Side-chain changes in a nanobody against a DUF115 domain-containing protein

A binder to a largely helical surface that mixes nonpolar and charged side chains must cover the former without leaving the latter stripped of water and unpaired. This is the problem posed by the site considered here, on a DUF115 domain-containing protein from Actinomycetes. All structures and binding outcomes are computational predictions, and none rests on experimental measurement.

Target sequence: MEVNDFYWYSRQITDQLAPKISPKYRPIVLASGGAGAWDLAIPILVGALSKEDVVITTAEKDALRELMEFRREPLTYLEQIRTSD

Starting nanobody: EVQLVESGGGLVQPGGSLRLSCAASDYSVSFNVMGWYRQAPGKGREFVAAITRGGRPVYADSVKGRFTISRDNSKNTVYLQMNSLRAEDTAVYYCAALTFGPGFNFYWGQGTQVTVSS

Structure prediction before any mutation:
Amino acid sequence: MEVNDFYWYSRQITDQLAPKISPKYRPIVLASGGAGAWDLAIPILVGALSKEDVVITTAEKDALRELMEFRREPLTYLEQIRTSD
Amino acid sequence: EVQLVESGGGLVQPGGSLRLSCAASDYSVSFNVMGWYRQAPGKGREFVAAITRGGRPVYADSVKGRFTISRDNSKNTVYLQMNSLRAEDTAVYYCAALTFGPGFNFYWGQGTQVTVSS
């Protein structure tokens, strides 16, 4: 994954999933993404999805995993997210 | 146990400035994010600003250009410089801190009152 791909995919997945997390986390995720701080937005989005037991698709989880791995972030709480399919 | 202690709140006239501080009680905890939320009477808490360990700031639209967030990692302390204050900035300001590993944890302070009034 190249850096420009990381930015583009981070924006796409954030726009898709941010509506599913609560006002506790959503504003900081959206503000981080708007500032181009995807290294902040993605870990917070993943953490919020995990803490709030939001169910996502396998494709969405795989996209998040790739983004977290690009940043070399821990995957522990990502792997706890349940999938709908 | 991690405790976040805010200071610097008070009463100020419209157009004035205040500087808030928040210190964490345990220097052994390294927060990925520190920041500020606020809660006006009868409303929910709203995001104000956050800053990463590396110093990258993020702001709510309502405060951009007026507020500046900064942090001192050696003191586990975050600051909020609030300029051009307006009546709608009146709220209890809560320090917040966030860790990403080994778990995802969100910590709150007890709050400090900011009142903008003639």

Residues are numbered sequentially along each chain, without an antibody numbering scheme. Each step modifies the best design so far, called the parent.

Step 1 makes the CDR2 change V58→E, and there is reason to expect that binding is about as strong as before. Valine rests against target A31 and S32, whereas glutamate keeps only A31. Nearby contacts rearrange, with target I28 losing binder F47 and A50 but gaining binder V33, so losses and gains may offset each other. The parent is retained.

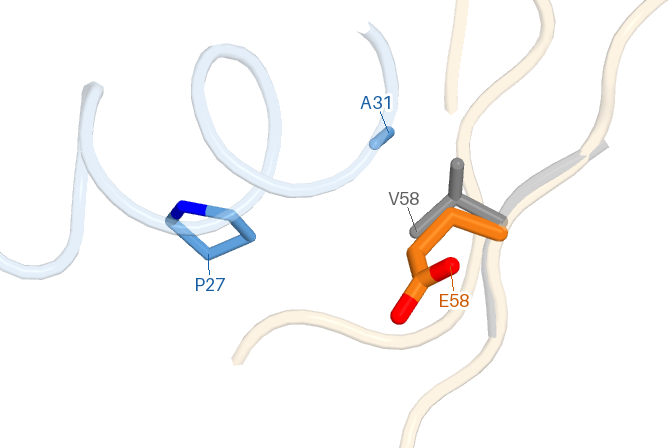
V58→E near target P27 and A31, with the old binder laid onto the new pose, the old side chain gray, the new one orange and target residues blue. In every panel, a dashed line is a polar contact in that particular model; a bond that most other predictions lack is treated as absent in the text.

In step 2, following R56→M in CDR2 and L98→S in CDR3, predicted binding is greatly reduced. In the parent, R56 lies against target A37 and forms a salt bridge with target D39, while L98 meets target I44. Methionine has no charge and serine offers little nonpolar surface, so either could be responsible. The variant cannot be placed reliably on the target and is discarded.

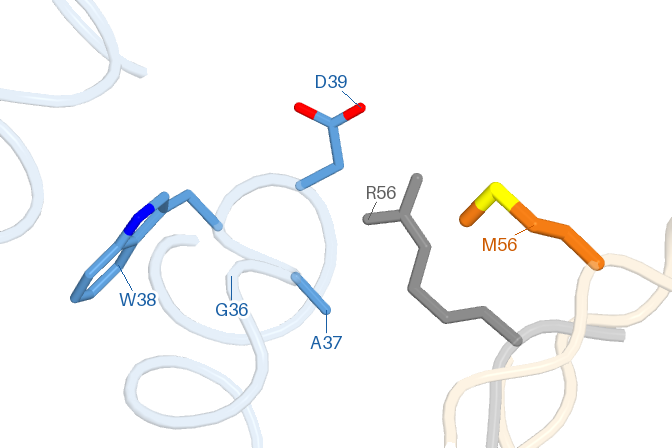
R56→M with target G36, A37, W38 and D39.

In step 3, L98→E is predicted to render the binder less potent than the parent. Glutamate gives up the contact with target I44 and finds no stable partner, and the hydrogen bond from binder framework residue Y37 to the target K24 backbone also disappears. A carboxylate is probably ill suited to this nonpolar spot. Leucine stays.

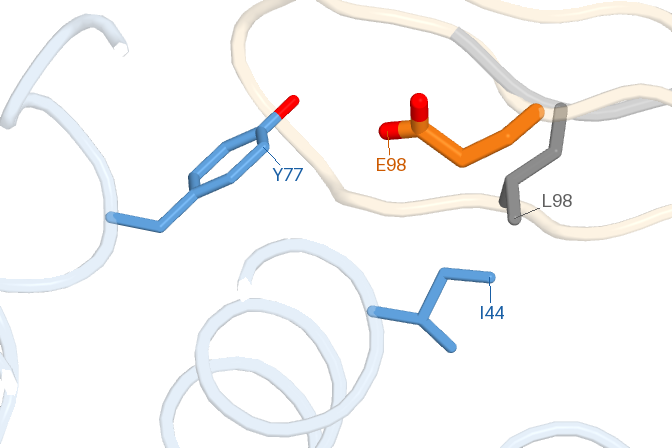
L98→E with target I44 and Y77.

Step 4 introduces V33→R in CDR1, and the modelled interaction loses strength against the parent. Arginine keeps valine's contact with target L40 and adds a salt bridge to target E73, but the binder shifts. Its Y37 trades the hydrogen bond to target K24 for one to S32, and its F47 leaves target P27 and I28 for A35. The new charge pair apparently does not repay this displacement, and the change is dropped.

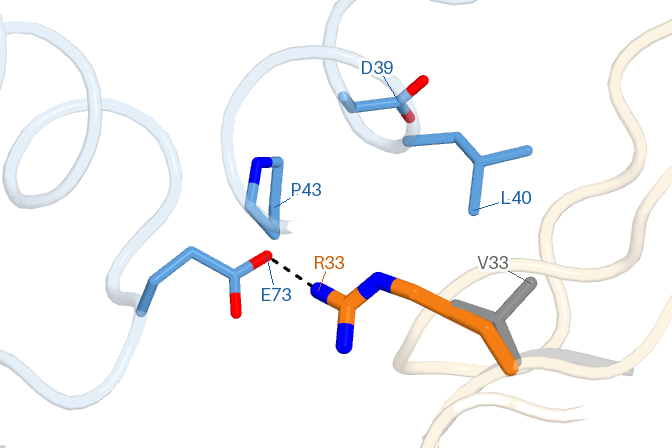
V33→R with target D39, L40, P43 and E73, the old binder laid onto the new pose.

In step 5, the CDR3 variant carrying P102→Y and N105→S roughly ties with the parent on predicted affinity. Proline only grazes target T76, and tyrosine only grazes target Y77. Serine loses asparagine's marginal contact with target K51. Although the binder F104 backbone gains a hydrogen bond to target Y77, both altered side chains seem peripheral, and neither is kept.

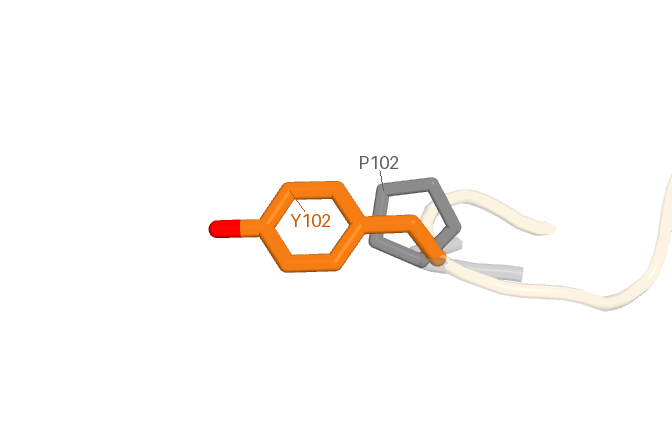
P102→Y, with no target residue close enough to be drawn.

In step 6, F104→N in CDR3 is predicted to make for a worse binder. Phenylalanine sits among target Y25, I44, G47, K51 and Y77, and its backbone hydrogen-bonds to K51. The smaller, polar asparagine holds none of these steadily, which suggests that the ring anchors the loop. The parent stands.

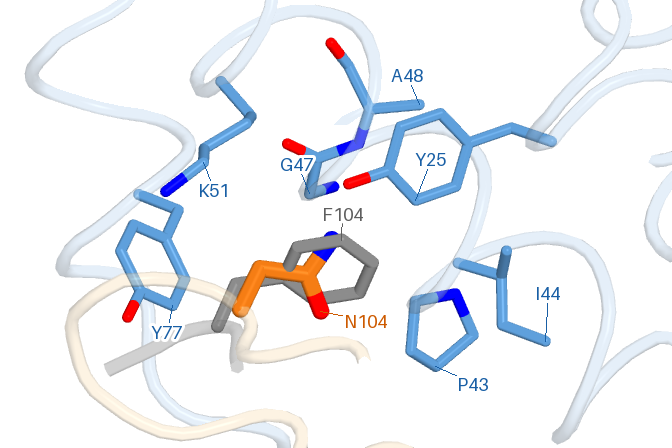
F104→N with target Y25, P43, I44, G47, A48, K51 and Y77.

Step 7 combines T52→S and I in place of V at position 58 (V58→I), and there is reason to expect stronger binding. Serine preserves threonine's contact with target L40, while the longer isoleucine keeps target A31 and S32 and also reaches L40. In CDR3, the G103 backbone gains a hydrogen bond to target Y77, and F104 adds target A48. Fuller nonpolar packing may contribute, but neither change can be credited alone. This variant becomes the parent.

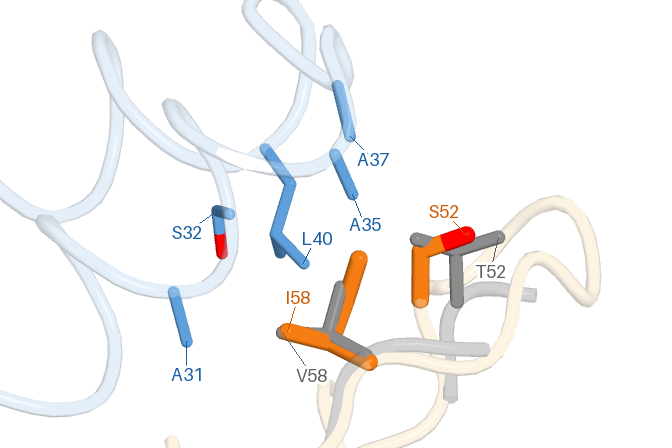
V58→I and T52→S with target A31, S32, A35, A37 and L40.

In step 8, following L98→R, computed binding falls sharply. Leucine lies against target Y25 and I44 in the parent, whereas the variant has no dependable bound arrangement. Since both charges have now fared poorly here, the position probably needs a nonpolar side chain. Arginine is rejected.

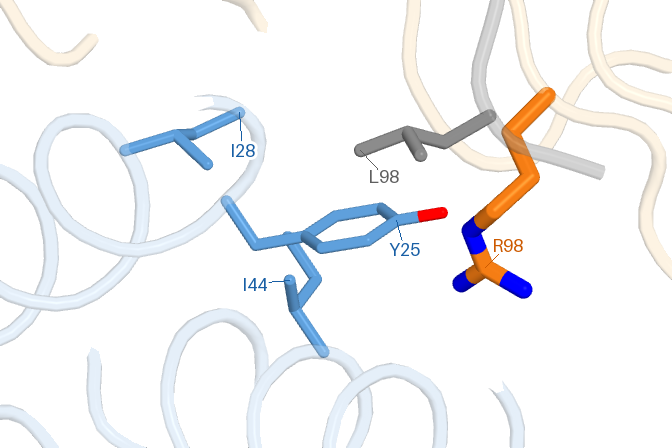
L98→R with target Y25, I28 and I44, the variant laid onto the earlier design's pose.

In step 9, F104→Y and F106→V are predicted to render the binder far less potent. Tyrosine stays in much the same site but hydrogen-bonds to the target I44 backbone instead of packing against that residue. At CDR3 position 106, phenylalanine spans target K24 and Y25, whereas valine reaches only Y25, and binder Y37 loses its bond to target K24. The added hydroxyl, the missing ring or both may be costly, and neither change is kept.

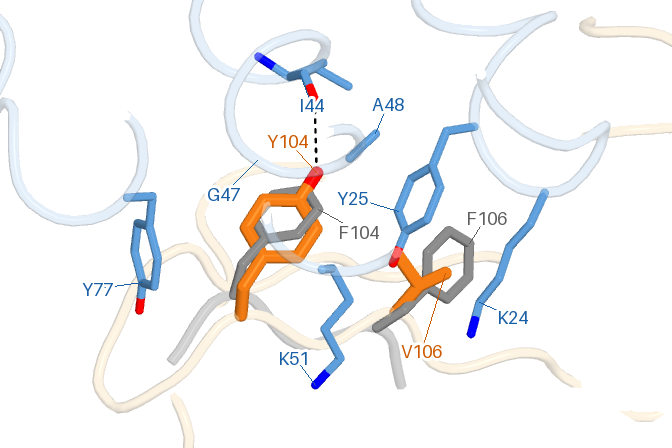
F104→Y and F106→V with target K24, Y25, I44, G47, A48, K51 and Y77.

Step 10 introduces F100→W in CDR3, and the modelled interaction gains strength over the parent. Where phenylalanine meets only target P43, tryptophan covers target L40, P43, I44 and Y77 and hydrogen-bonds to E73. The indole, a broad ring system with an NH donor, seems well matched to a nonpolar patch bordered by a carboxylate. Some contacts lapse, including that of binder I58 with target L40. The change is carried forward.

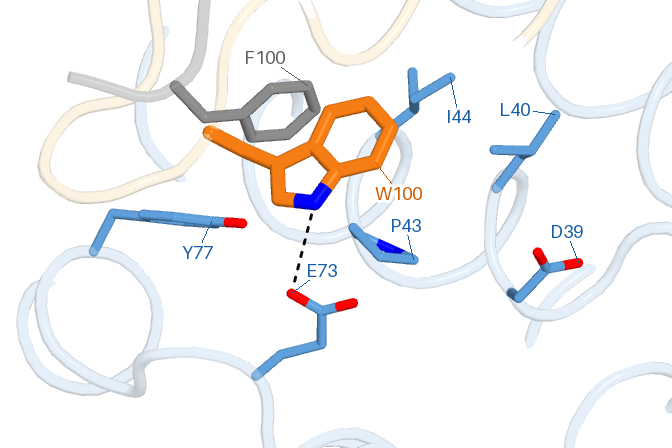
F100→W with target D39, L40, P43, I44, E73 and Y77.

In step 11, the CDR2 variant with A50→Y and R56→W loses to the parent on predicted affinity. Tyrosine extends alanine's contact with target I28 to L40 and I44 and hydrogen-bonds to target S32. Tryptophan keeps target A37 but forfeits arginine's salt bridge to D39 and hydrogen bond to the G36 backbone. These polar losses may outweigh the extra packing, although the effects are not separated. Both changes are dropped.

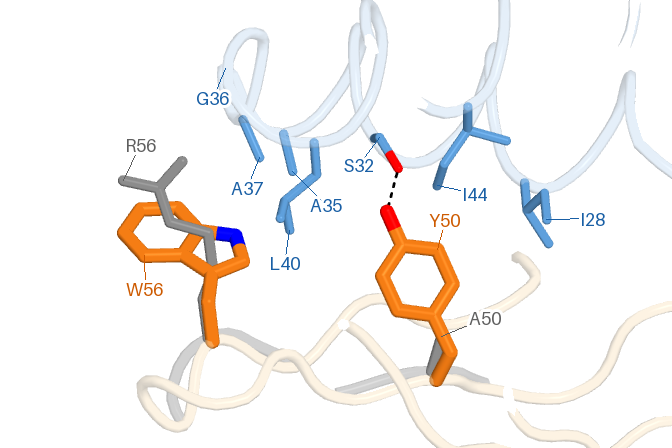
A50→Y and R56→W with target I28, S32, A35, G36, A37, L40 and I44.

In step 12, I58→V together with N105→Y is predicted to make for a better binder. The restored valine touches target A31 and S32, as isoleucine does in the parent, and neither residue at position 105 engages the target steadily. Binder V33 picks up target L40, but the contacts do not clearly explain the improvement. Both changes pass into the new parent.

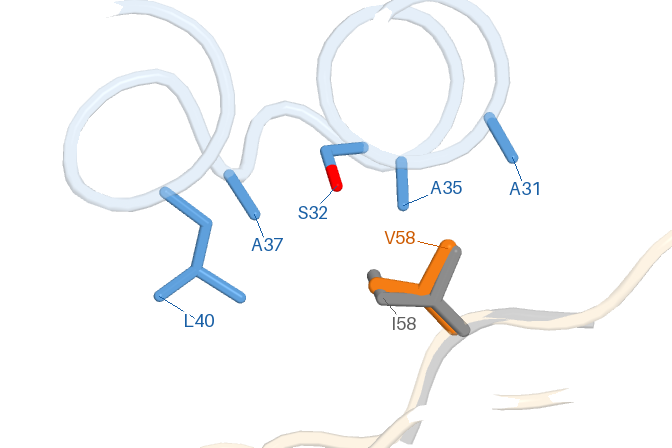
I58→V with target A31, S32, A35, A37 and L40.

Step 13 makes the CDR3 change G103→D, which is expected to leave binding neither appreciably stronger nor weaker. Glycine brushes target Y77, and aspartate brushes both T76 and Y77. The binder P102 backbone loses its hydrogen bond to target T76, apparently at little cost. Glycine is retained.

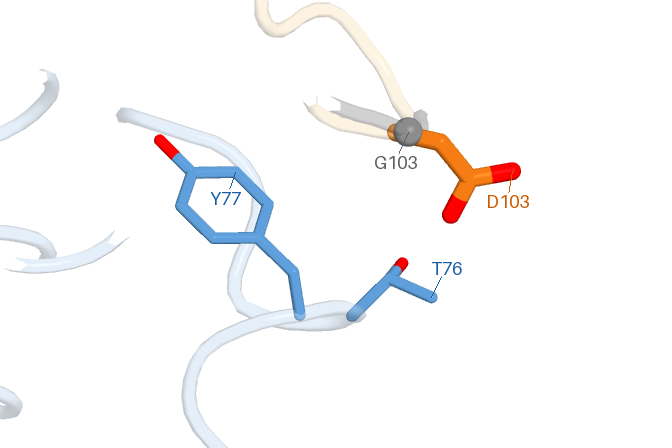
G103→D with target T76 and Y77.

In step 14, following F106→I, predicted binding is greatly reduced. Isoleucine still meets target K24 and Y25, so the local contacts do not account for the drop. Elsewhere, binder W100 loses its bond to target E73, binder S52 leaves target L40, and CDR3 backbone hydrogen bonding moves from target T76 to Y77. The flat ring may seat the loop in a way that a branched chain cannot. The parent is kept.

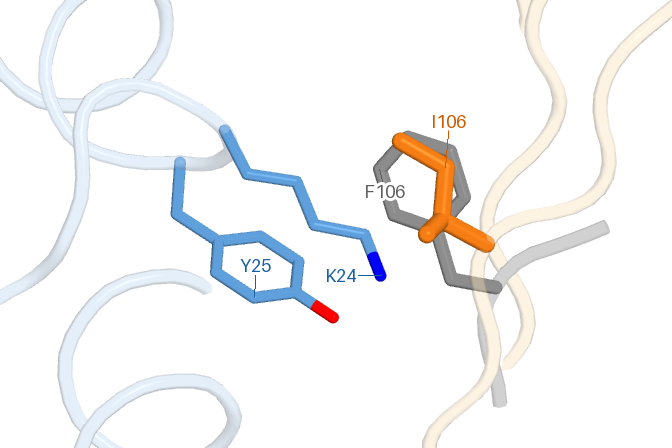
F106→I with target K24 and Y25.

In step 15, P102→S and F106→L are predicted to render the binder much less potent. Serine only skims target T76, without proline's backbone hydrogen bond. Leucine retains target K24 and Y25, but binder F104 no longer packs against target K51. The result again fits a need for the ring at 106, though serine may share the cost. Neither change is adopted.

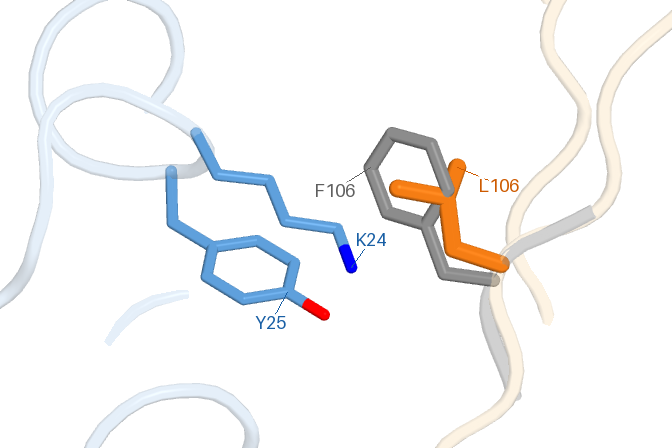
F106→L with target K24 and Y25.

Step 16 combines W100→N and P102→L, and the modelled interaction loses a great deal of strength. Asparagine retains neither tryptophan's packing against target P43, I44 and Y77 nor its bond to E73. Leucine exchanges the backbone bond to target T76 for a glancing contact with Y77. Binder Y37, L98 and F104 also lose interactions, suggesting a wider loosening. The variant is discarded.

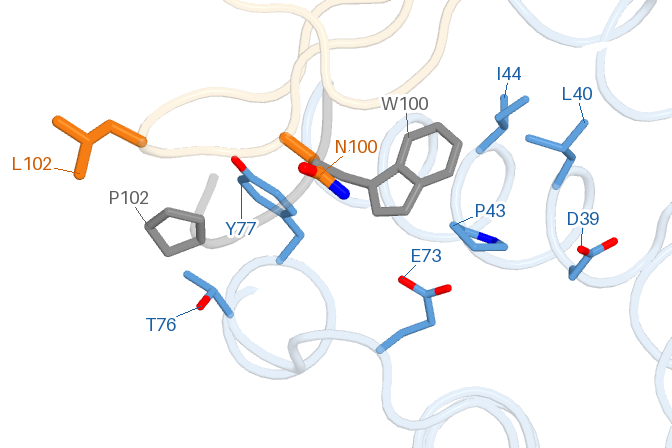
W100→N and P102→L with target D39, L40, P43, I44, E73, T76 and Y77.

The best design overall is that of step 12, which differs from the start by T52→S, F100→W and N105→Y. Its interface is modelled with confidence, and it is predicted to bind far better than the starting nanobody.

Final sequence: EVQLVESGGGLVQPGGSLRLSCAASDYSVSFNVMGWYRQAPGKGREFVAAISRGGRPVYADSVKGRFTISRDNSKNTVYLQMNSLRAEDTAVYYCAALTWGPGFYFYWGQGTQVTVSS

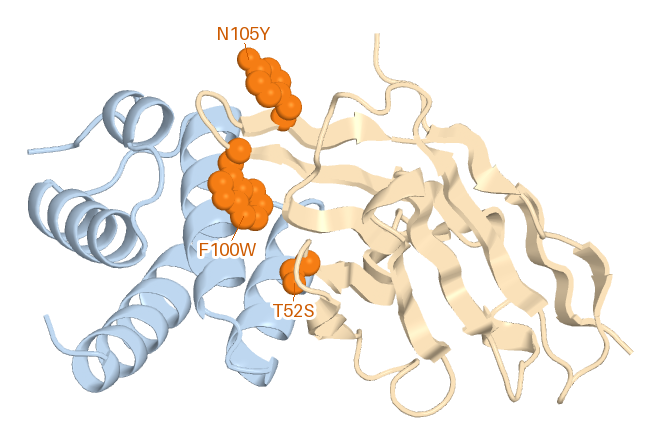
The final complex, with the target pale blue, the binder pale orange and side chains that differ from the start as orange spheres.

The predictions favor a binder whose CDR3 lays aromatic and aliphatic side chains across the target helices. They prefer tryptophan at 100, over target P43, I44 and Y77 and bonded to E73, and leucine at 98 against target I44. Phenylalanine is favored both at 104, among target Y25, I44, G47, K51 and Y77, and at 106, on target K24 and Y25. In support, framework Y37 bonds to the target K24 backbone, framework F47 covers target P27, I28 and A31, and compact binder residues at 33, 52 and 58 meet target L40, A31 and S32. Binder R56, paired with target D39, appears worth keeping, although it is never changed alone.

The predictions disfavor charge at binder position 98, arginine at 33, a small polar residue at 104 and aliphatic replacements at 106. Binder positions 102, 103 and 105 tolerate some variation. Added contacts do not ensure better predicted binding when established ones are lost in exchange.